A nanobody against a TtsA-like glycoside hydrolase

The surface we are looking at is mostly helical, with a stretch rich in aspartate and glutamate and, beside it, a patch of leucine and tryptophan. It belongs to a TtsA-like glycoside hydrolase family 108 domain-containing protein, and the binder that covers it is a nanobody. All the structures and binding effects here are computed, and none has been measured.

Here is the target, which may be a single domain of the protein: MAYFGDAFKKLSIKEGGYVNDKDDAGGETYRGISRKYNPTWQGWTMIDSYKKHYIVGSKEFKSKLDNDVQLQKLVWEKYKIDYWDVFELDDFNSQRVAEQLFDTNVNCGQVAAIKMAQRVLGLKETGRWNLDLLNKLIEIKD

And here is the starting nanobody, numbered sequentially rather than by an antibody scheme: DVQLQASGGGSVQAGGSLRLSCVASQNTSSFRSLGWYRQVPGSQRERVALIVKDRKAIAGSVEGRFTISRDNAKNSIYLQMNNLKPEDSAVYYCRAKGYGSYWGQGTQVTVSS

A model of the two together, with the target as the first chain:
């Protein structure tokens, strides 16, 4: 069984906090979660609430967000849903393989992660997820 | 605390169809993963069909014959099984996964030649 908490802890060290660079294609983001691509994420409701009481982008604003336990829980859940659960990584026998798929999914996208997995298994790199691929990946041992 | 009730199994001739149902005690939109698995005695439980978020995945052995769907208004997921073969005979289990992983009690499917 693979553990999301361990993988997320390693990833969270690398991700920044609140960013809103109008010249960046990603726009407003919190810990890598973009409002543009995730407009209904509940974390944005909480962040918008903080905007009523703090100067957006200030050190205090960023500190309040980073120290909000419920906001961190919403970040944790978002990453698990979008990047871990889509591959059923909890069911993997290898923590290392699960973490590699998770990390590649976060940093390079889902199709890139699927193609990497297919390449490692000597399969055609279709970029298409299916249960036959999942079953082969789950059986890999450390 | 989550209950899953599987139904719709039975006996059918080869080439026939069945529709399996699984009713959850809470809204199925709250789960990250929903699916159907099957098990033949003496074998490991096999993934047949999944819905993860809104993406469906089907096992190669049943592709083109089985379809997974859900109806959140009825808290239900379904497995439509067409062109059934004797090798599809198994106990079919539904699974719902969120913070925890929950299994239905299973429903027997028997396909005679």
């Amino acid at each position: 069984m693979a553990y999301f908490g361990d993988a997320f802890k390693k990833l969270s060290i690398k991700e920044g906090g609140y960013v809103n660079d109008k010249d960046d294609a990603g726009g407003e983001t919190y810990r890598g979660i973009s409002r543009k691509y995730n407009p209904t994420w509940q974390g944005w409701t909480m962040i918008d609430s903080y905007k009523k009481h703090y100067i957006v982008g200030s050190k205090e604003f960023k500190s309040k967000l980073d120290n909000d336990v419920q906001l961190q829980k919403l970040v944790w859940e978002k990453y698990k849903i979008d990047y871990w659960d889509v591959f059923e990584l909890d069911d993997f026998n290898s923590q290392r393989v699960a973490e590699q798929l998770f990390d590649t999914n976060v940093n390079c996208g889902q199709v890139a992660a699927i193609k990497m997995a297919q390449r490692v298994l000597g399969l055609k790199e279709t970029g298409r997820w299916n249960l036959d691929l999942l079953n082969k990946l789950i059986e890999i041992k450390d | 605390d989550v209950q899953l009730q599987a139904s719709g199994g039975g006996s059918v001739q080869a080439g026939g169809s069945l529709r399996l149902s699984c009713v959850a005690s809470q809204n199925t939109s709250s789960f990250r993963s929903l699916g159907w698995y099957r098990q033949v005695p003496g074998s490991q439980r096999e993934r047949v069909a999944l819905i993860v978020k809104d993406r469906k995945a089907i096992a190669g052995s049943v592709e083109g014959r089985f379809t997974i769907s859900r109806d959140n208004a009825k808290n239900s997921i379904y497995l439509q099984m067409n062109n059934l073969k004797p090798e599809d005979s198994a106990v079919y289990y539904c699974r719902a996964k969120g913070y925890g992983s929950y299994w239905g009690q299973g429903t027997q499917v028997t396909v005679s030649s």

At the outset, the binder's Arg47, Lys53, Arg95 and Lys97 form salt bridges with the acidic stretch, while its CDR2 lies across the target's Val86 and Leu131. A script chooses the edits, and each design is made from the running best and compared with it. The edited residues are always the binder's.

We begin with Ser33 to Lys in CDR1, together with Leu50 to Pro and Ala59 to Leu in CDR2. Ser33 hydrogen-bonds to the target's Glu88, Leu50 rests against Glu88 and Leu131, and Ala59 also meets Leu131. The combination is predicted to weaken binding. The variant has no reliable placement on the target. Proline could disturb the strand that carries it, but we cannot separate the edits here.

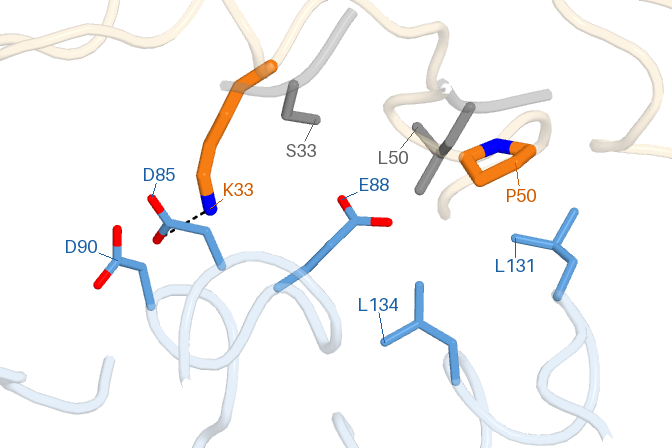
Ser33 to Lys and Leu50 to Pro near the target's Glu88 and Leu131, with old side chains gray, new ones orange and target residues blue. Here and below, any dashes link polar atoms that lie close in one sampled model; only those that persist from model to model count as bonds in the text.

Next comes Ala59 to Trp, replacing the methyl group that sits against the target's Leu131. The modelled complex binds less tightly than the running best, and its arrangement is uncertain. Tryptophan can pair well with leucine, but perhaps there is too little room for it here.

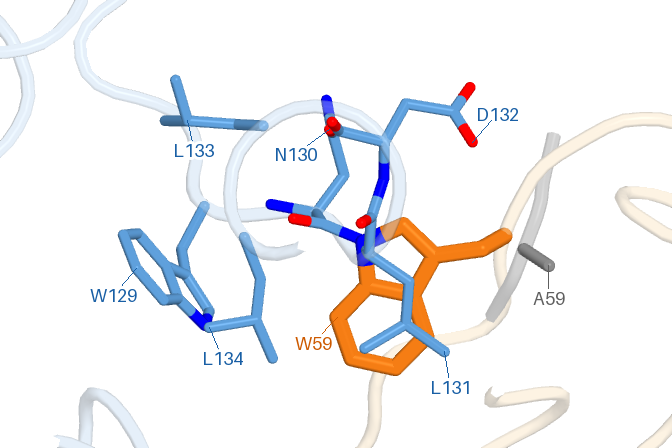
Ala59 to Trp, laid onto the earlier design's pose, near the target's Trp129, Leu131 and Asp132.

Now take Ser33 to Lys alone, exchanging the hydroxyl that bonds to the target's Glu88 for a positive charge. Against the running best, this variant ranks lower for predicted binding. No dependable pose emerges. Lysine beside glutamate sounds attractive, but a partner within reach of serine may be too close for so long a side chain.

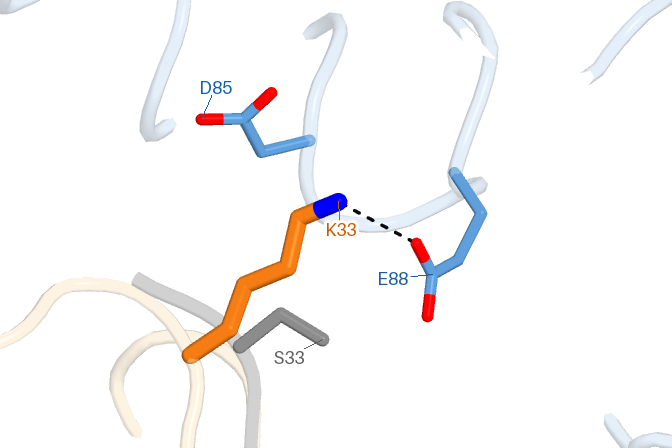
Ser33 to Lys beside the target's Asp85 and Glu88.

Leu50 to Trp changes the side chain lying against the target's Glu88 and Leu131. This edit weakens predicted binding, and the nanobody's position becomes unclear. A plausible reading is that leucine fits a space that a broad, rigid ring does not.

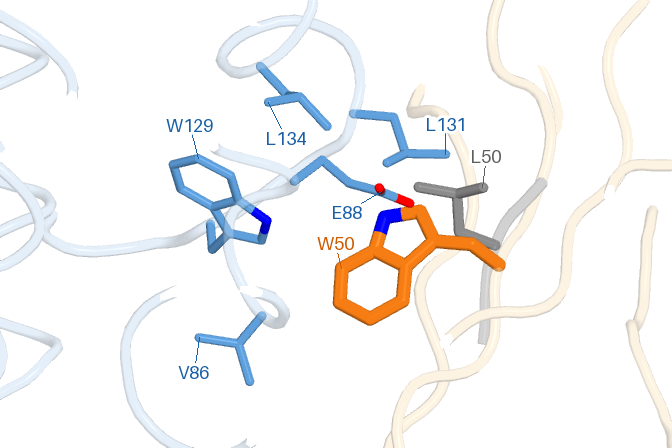
Leu50 to Trp among the target's Val86, Glu88, Trp129 and Leu131.

The next design combines Arg32 to Asp in CDR1 with Lys97 to Val and Tyr99 to Asp in CDR3. On the target, Arg32 lies against Ile81 and Asp85, Lys97 bridges to Glu88, Asp90 and Asp91, and Tyr99 hydrogen-bonds to Glu77. The complex is expected to bind less tightly than the running best. It has no trustworthy pose. Together the edits remove positive charge and add negative charge opposite an acidic surface, so repulsion is a likely cause.

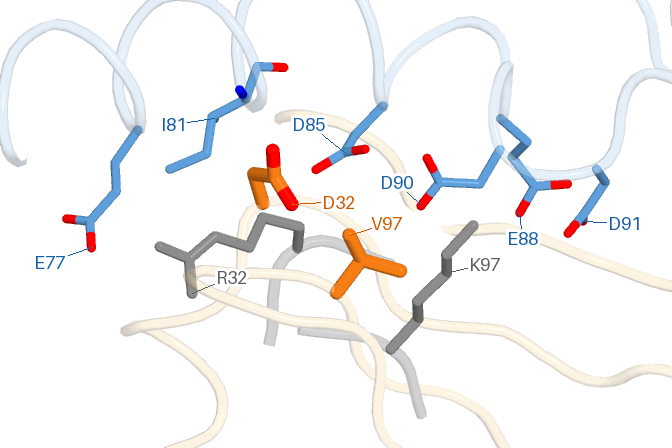
Arg32 to Asp and Lys97 to Val near the target's Ile81, Asp85, Glu88, Asp90 and Asp91.

Then we have Ile58 to Lys in CDR2, with Arg95 to Tyr and Tyr99 to Pro in CDR3. Ile58 grazes the target's Leu131, Arg95 forms a salt bridge with Asp91, and Tyr99 leans on Glu77. The prediction ranks this variant below the running best and cannot place it with confidence. Tyrosine cannot keep the salt bridge, and proline may reshape the loop, though neither can be singled out.

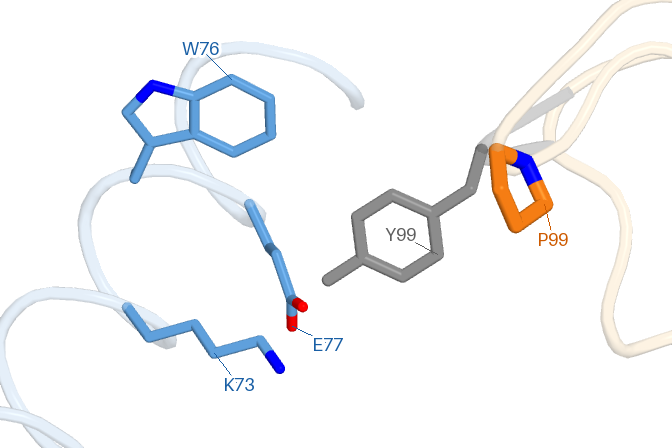
Tyr99 to Pro, laid onto the earlier design's pose, near the target's Lys73, Trp76 and Glu77.

Consider Leu50 to His, Lys97 to Ile and Tyr99 to His. These replace the leucine against the target's Glu88 and Leu131, the lysine among its carboxylates, and the tyrosine at its Glu77. Together they are predicted to weaken binding, again without a settled pose. Histidine is more polar than leucine and isoleucine has no charge, so both packing and attraction may suffer.

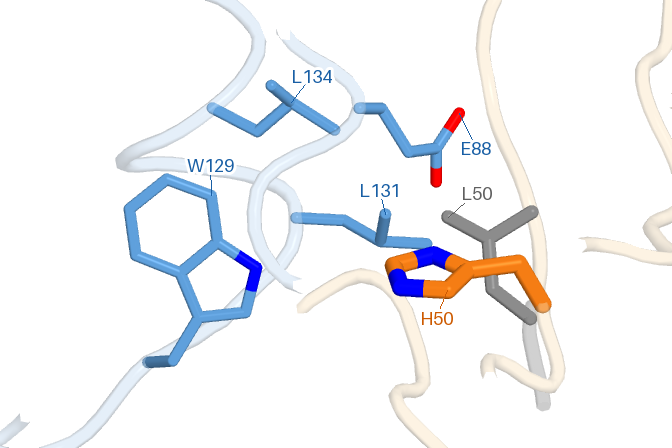
Leu50 to His near the target's Glu88, Trp129, Leu131 and Leu134.

Ile58 to Val trims a methylene from a residue that only brushes the target's Leu131. The complex is predicted to bind more tightly, and this becomes the running best. Valine brushes Leu131 just as lightly, while the binder's Ala59 stops packing against it. The contacts do not explain the gain.

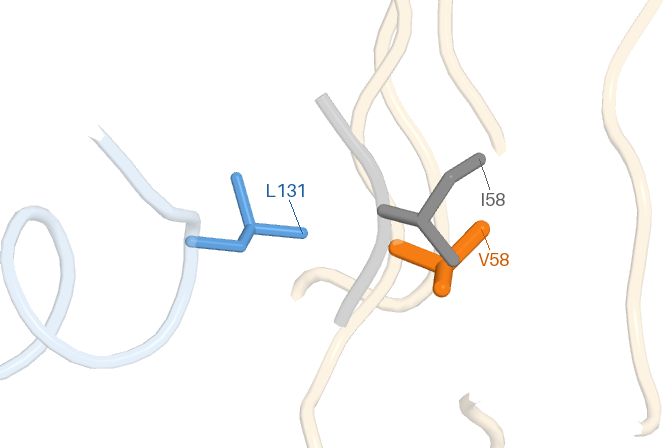
Ile58 to Val beside the target's Leu131.

Next door, Ala57 to Met lengthens a side chain that now hardly reaches the target's Leu131. This variant ranks above the running best for predicted binding, so we keep it. Methionine lies against the target's Trp129, Asn130 and Leu131. Its flexible, nonpolar chain probably covers surface that alanine leaves open, enough to outweigh a lost salt bridge between the binder's Lys97 and the target's Asp90.

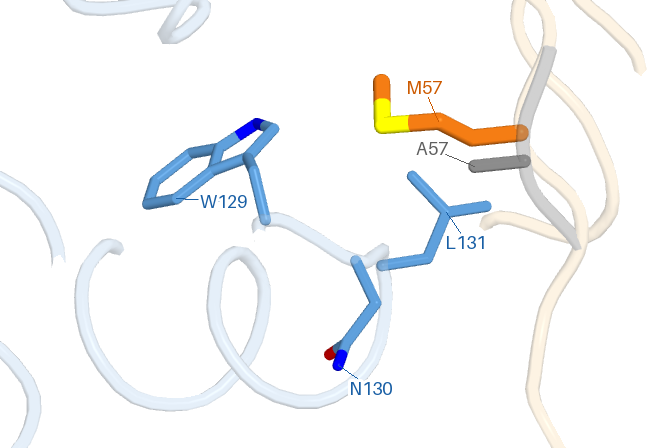
Ala57 to Met with the target's Trp129, Asn130 and Leu131.

Arg95 to Asn replaces the arginine paired with the target's Asp91. The edit weakens predicted binding. Asparagine, short and neutral, makes no lasting contact with the target. The binder's Arg32 picks up salt bridges to Glu88 and Asp90, but these apparently do not make up for the loss.

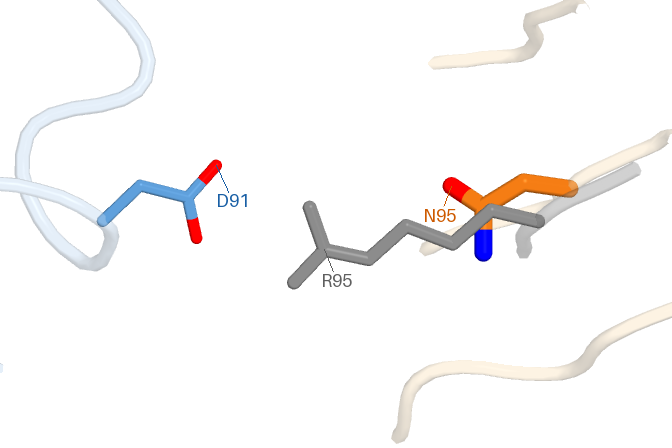
Arg95 to Asn opposite the target's Asp91.

Staying in CDR3, we pair Lys97 to Arg with Gly98 to Leu. Lys97 currently bridges to the target's Glu88 and Asp91, and Gly98 has no regular partner. The modelled complex binds more tightly than the running best, and both edits carry forward. Arginine bridges to Asp85, Glu88 and Asp90, giving up Asp91 and coming near the target's positive Lys80, while leucine just skims Lys80 and Asp90. Arginine's broad charged group may suit clustered carboxylates, but leucine could also help by stiffening the loop, so the credit stays with the pair.

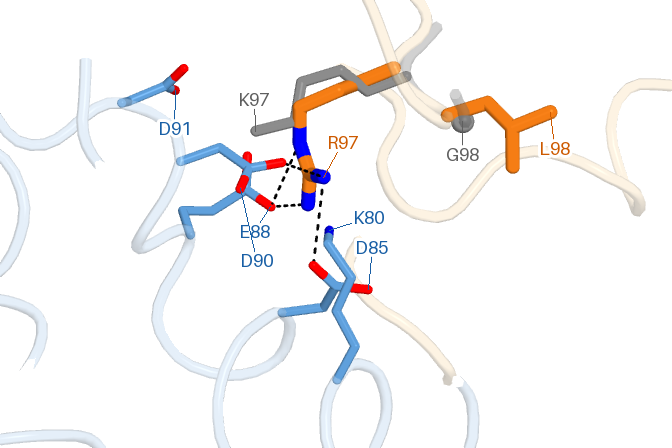
Lys97 to Arg and Gly98 to Leu near the target's Lys80, Asp85, Glu88, Asp90 and Asp91.

Now try Arg32 to Lys with Leu50 to Phe. Arg32 rests on the target's Ile81 and Asp85, by now with a salt bridge to the latter, and Leu50 still meets Glu88 and Leu131. This variant ranks far below the running best for predicted binding. Although the edits preserve charge and hydrophobicity, no credible pose remains. Shape may be what matters, at either position or both.

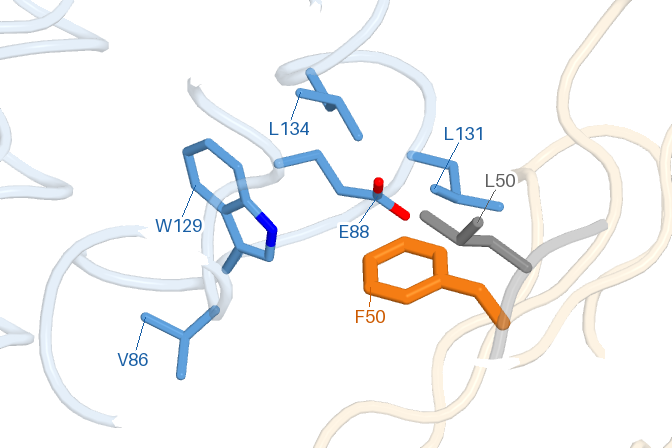
Leu50 to Phe among the target's Val86, Glu88, Trp129 and Leu131.

Another design brings Ser30 to Ile in CDR1, and Asp54 to Glu and Lys56 to Phe in CDR2. None of the old residues holds a consistent contact with the target. The set is predicted to improve binding, and all of it joins the running best. The new residues make no consistent contact either. An effect on loop shape is possible, but the contacts offer no explanation.

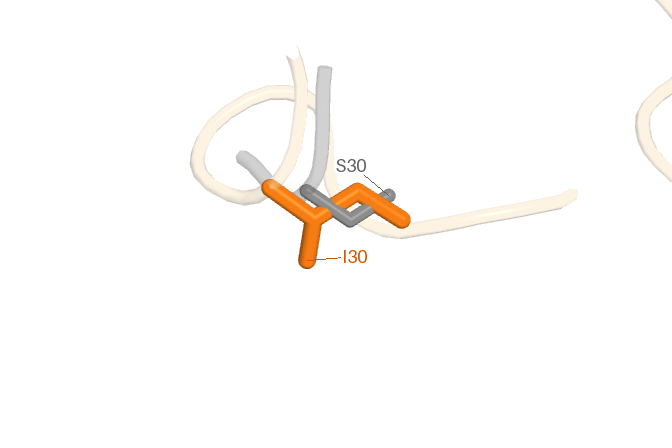
Ser30 to Ile, with no target residue close enough to be drawn.

Val58 to Trp revisits the position that grazes the target's Leu131. The complex is expected to bind far less tightly than the running best. Tryptophan still only grazes Leu131, and the binder's Lys53 gains contact with the target's Ile81. These contacts do not account for the drop. Since valine also outperforms isoleucine, bulk here may disturb how CDR2 sits.

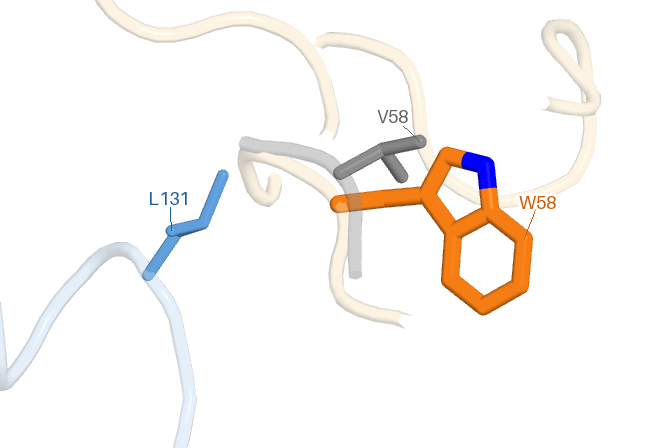
Val58 to Trp beside the target's Leu131.

Arg32 to Trp replaces the side chain lying along the target's Ile81 and Asp85. Compared with the running best, the variant ranks much lower for predicted binding. Tryptophan keeps both contacts and adds Lys80, yet it does not help. The likely cost is losing a flexible, positive side chain beside an acidic surface.

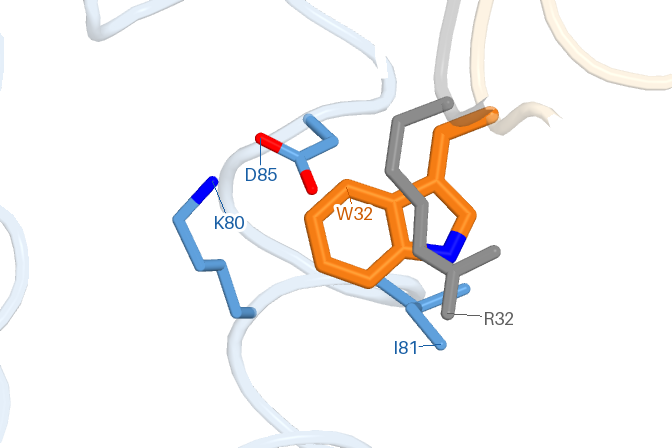
Arg32 to Trp against the target's Lys80, Ile81 and Asp85.

The best design overall therefore carries Ser30 to Ile, Asp54 to Glu, Lys56 to Phe, Ala57 to Met, Ile58 to Val, Lys97 to Arg and Gly98 to Leu. It ranks far above the start for predicted binding, and its interface is modelled with confidence.

Its sequence is: DVQLQASGGGSVQAGGSLRLSCVASQNTSIFRSLGWYRQVPGSQRERVALIVKERFMVAGSVEGRFTISRDNAKNSIYLQMNNLKPEDSAVYYCRARLYGSYWGQGTQVTVSS

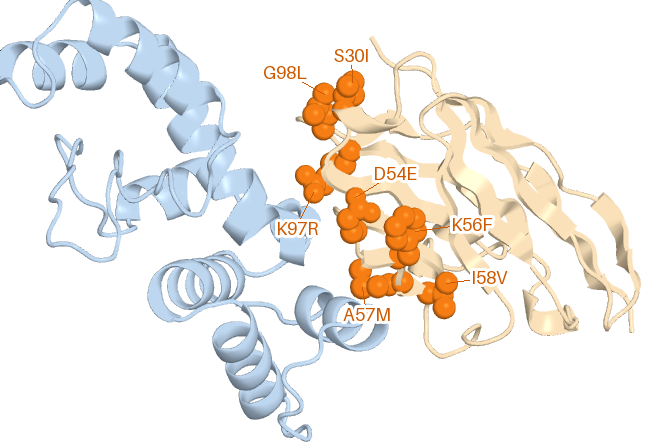
The whole final complex, with the target pale blue, the binder pale orange and side chains that differ from the start as orange spheres.

So what does this target want? The predictions favor long, positive side chains facing its acidic stretch. The binder's Arg95 pairs with the target's Asp91, Arg97 with Asp85, Glu88 and Asp90, and Arg32 lies along Ile81 and Asp85. The binder's Arg47 and Lys53, never edited here, add salt bridges to Asp91 and Asp82, while its Arg55 and the backbone of Gly60 hydrogen-bond to Gln110 and Asp132.

Elsewhere the predictions favor a close fit: a small hydrogen-bonding serine at binder position 33 for the target's Glu88, leucine at 50 against Glu88 and Leu131, flexible methionine at 57 over Trp129 and Asn130, and compact valine at 58. They argue against removing the positive charge at 32 or 95, against lysine at 33 despite the nearby acid, and against tryptophan at 32, 50, 58 or 59.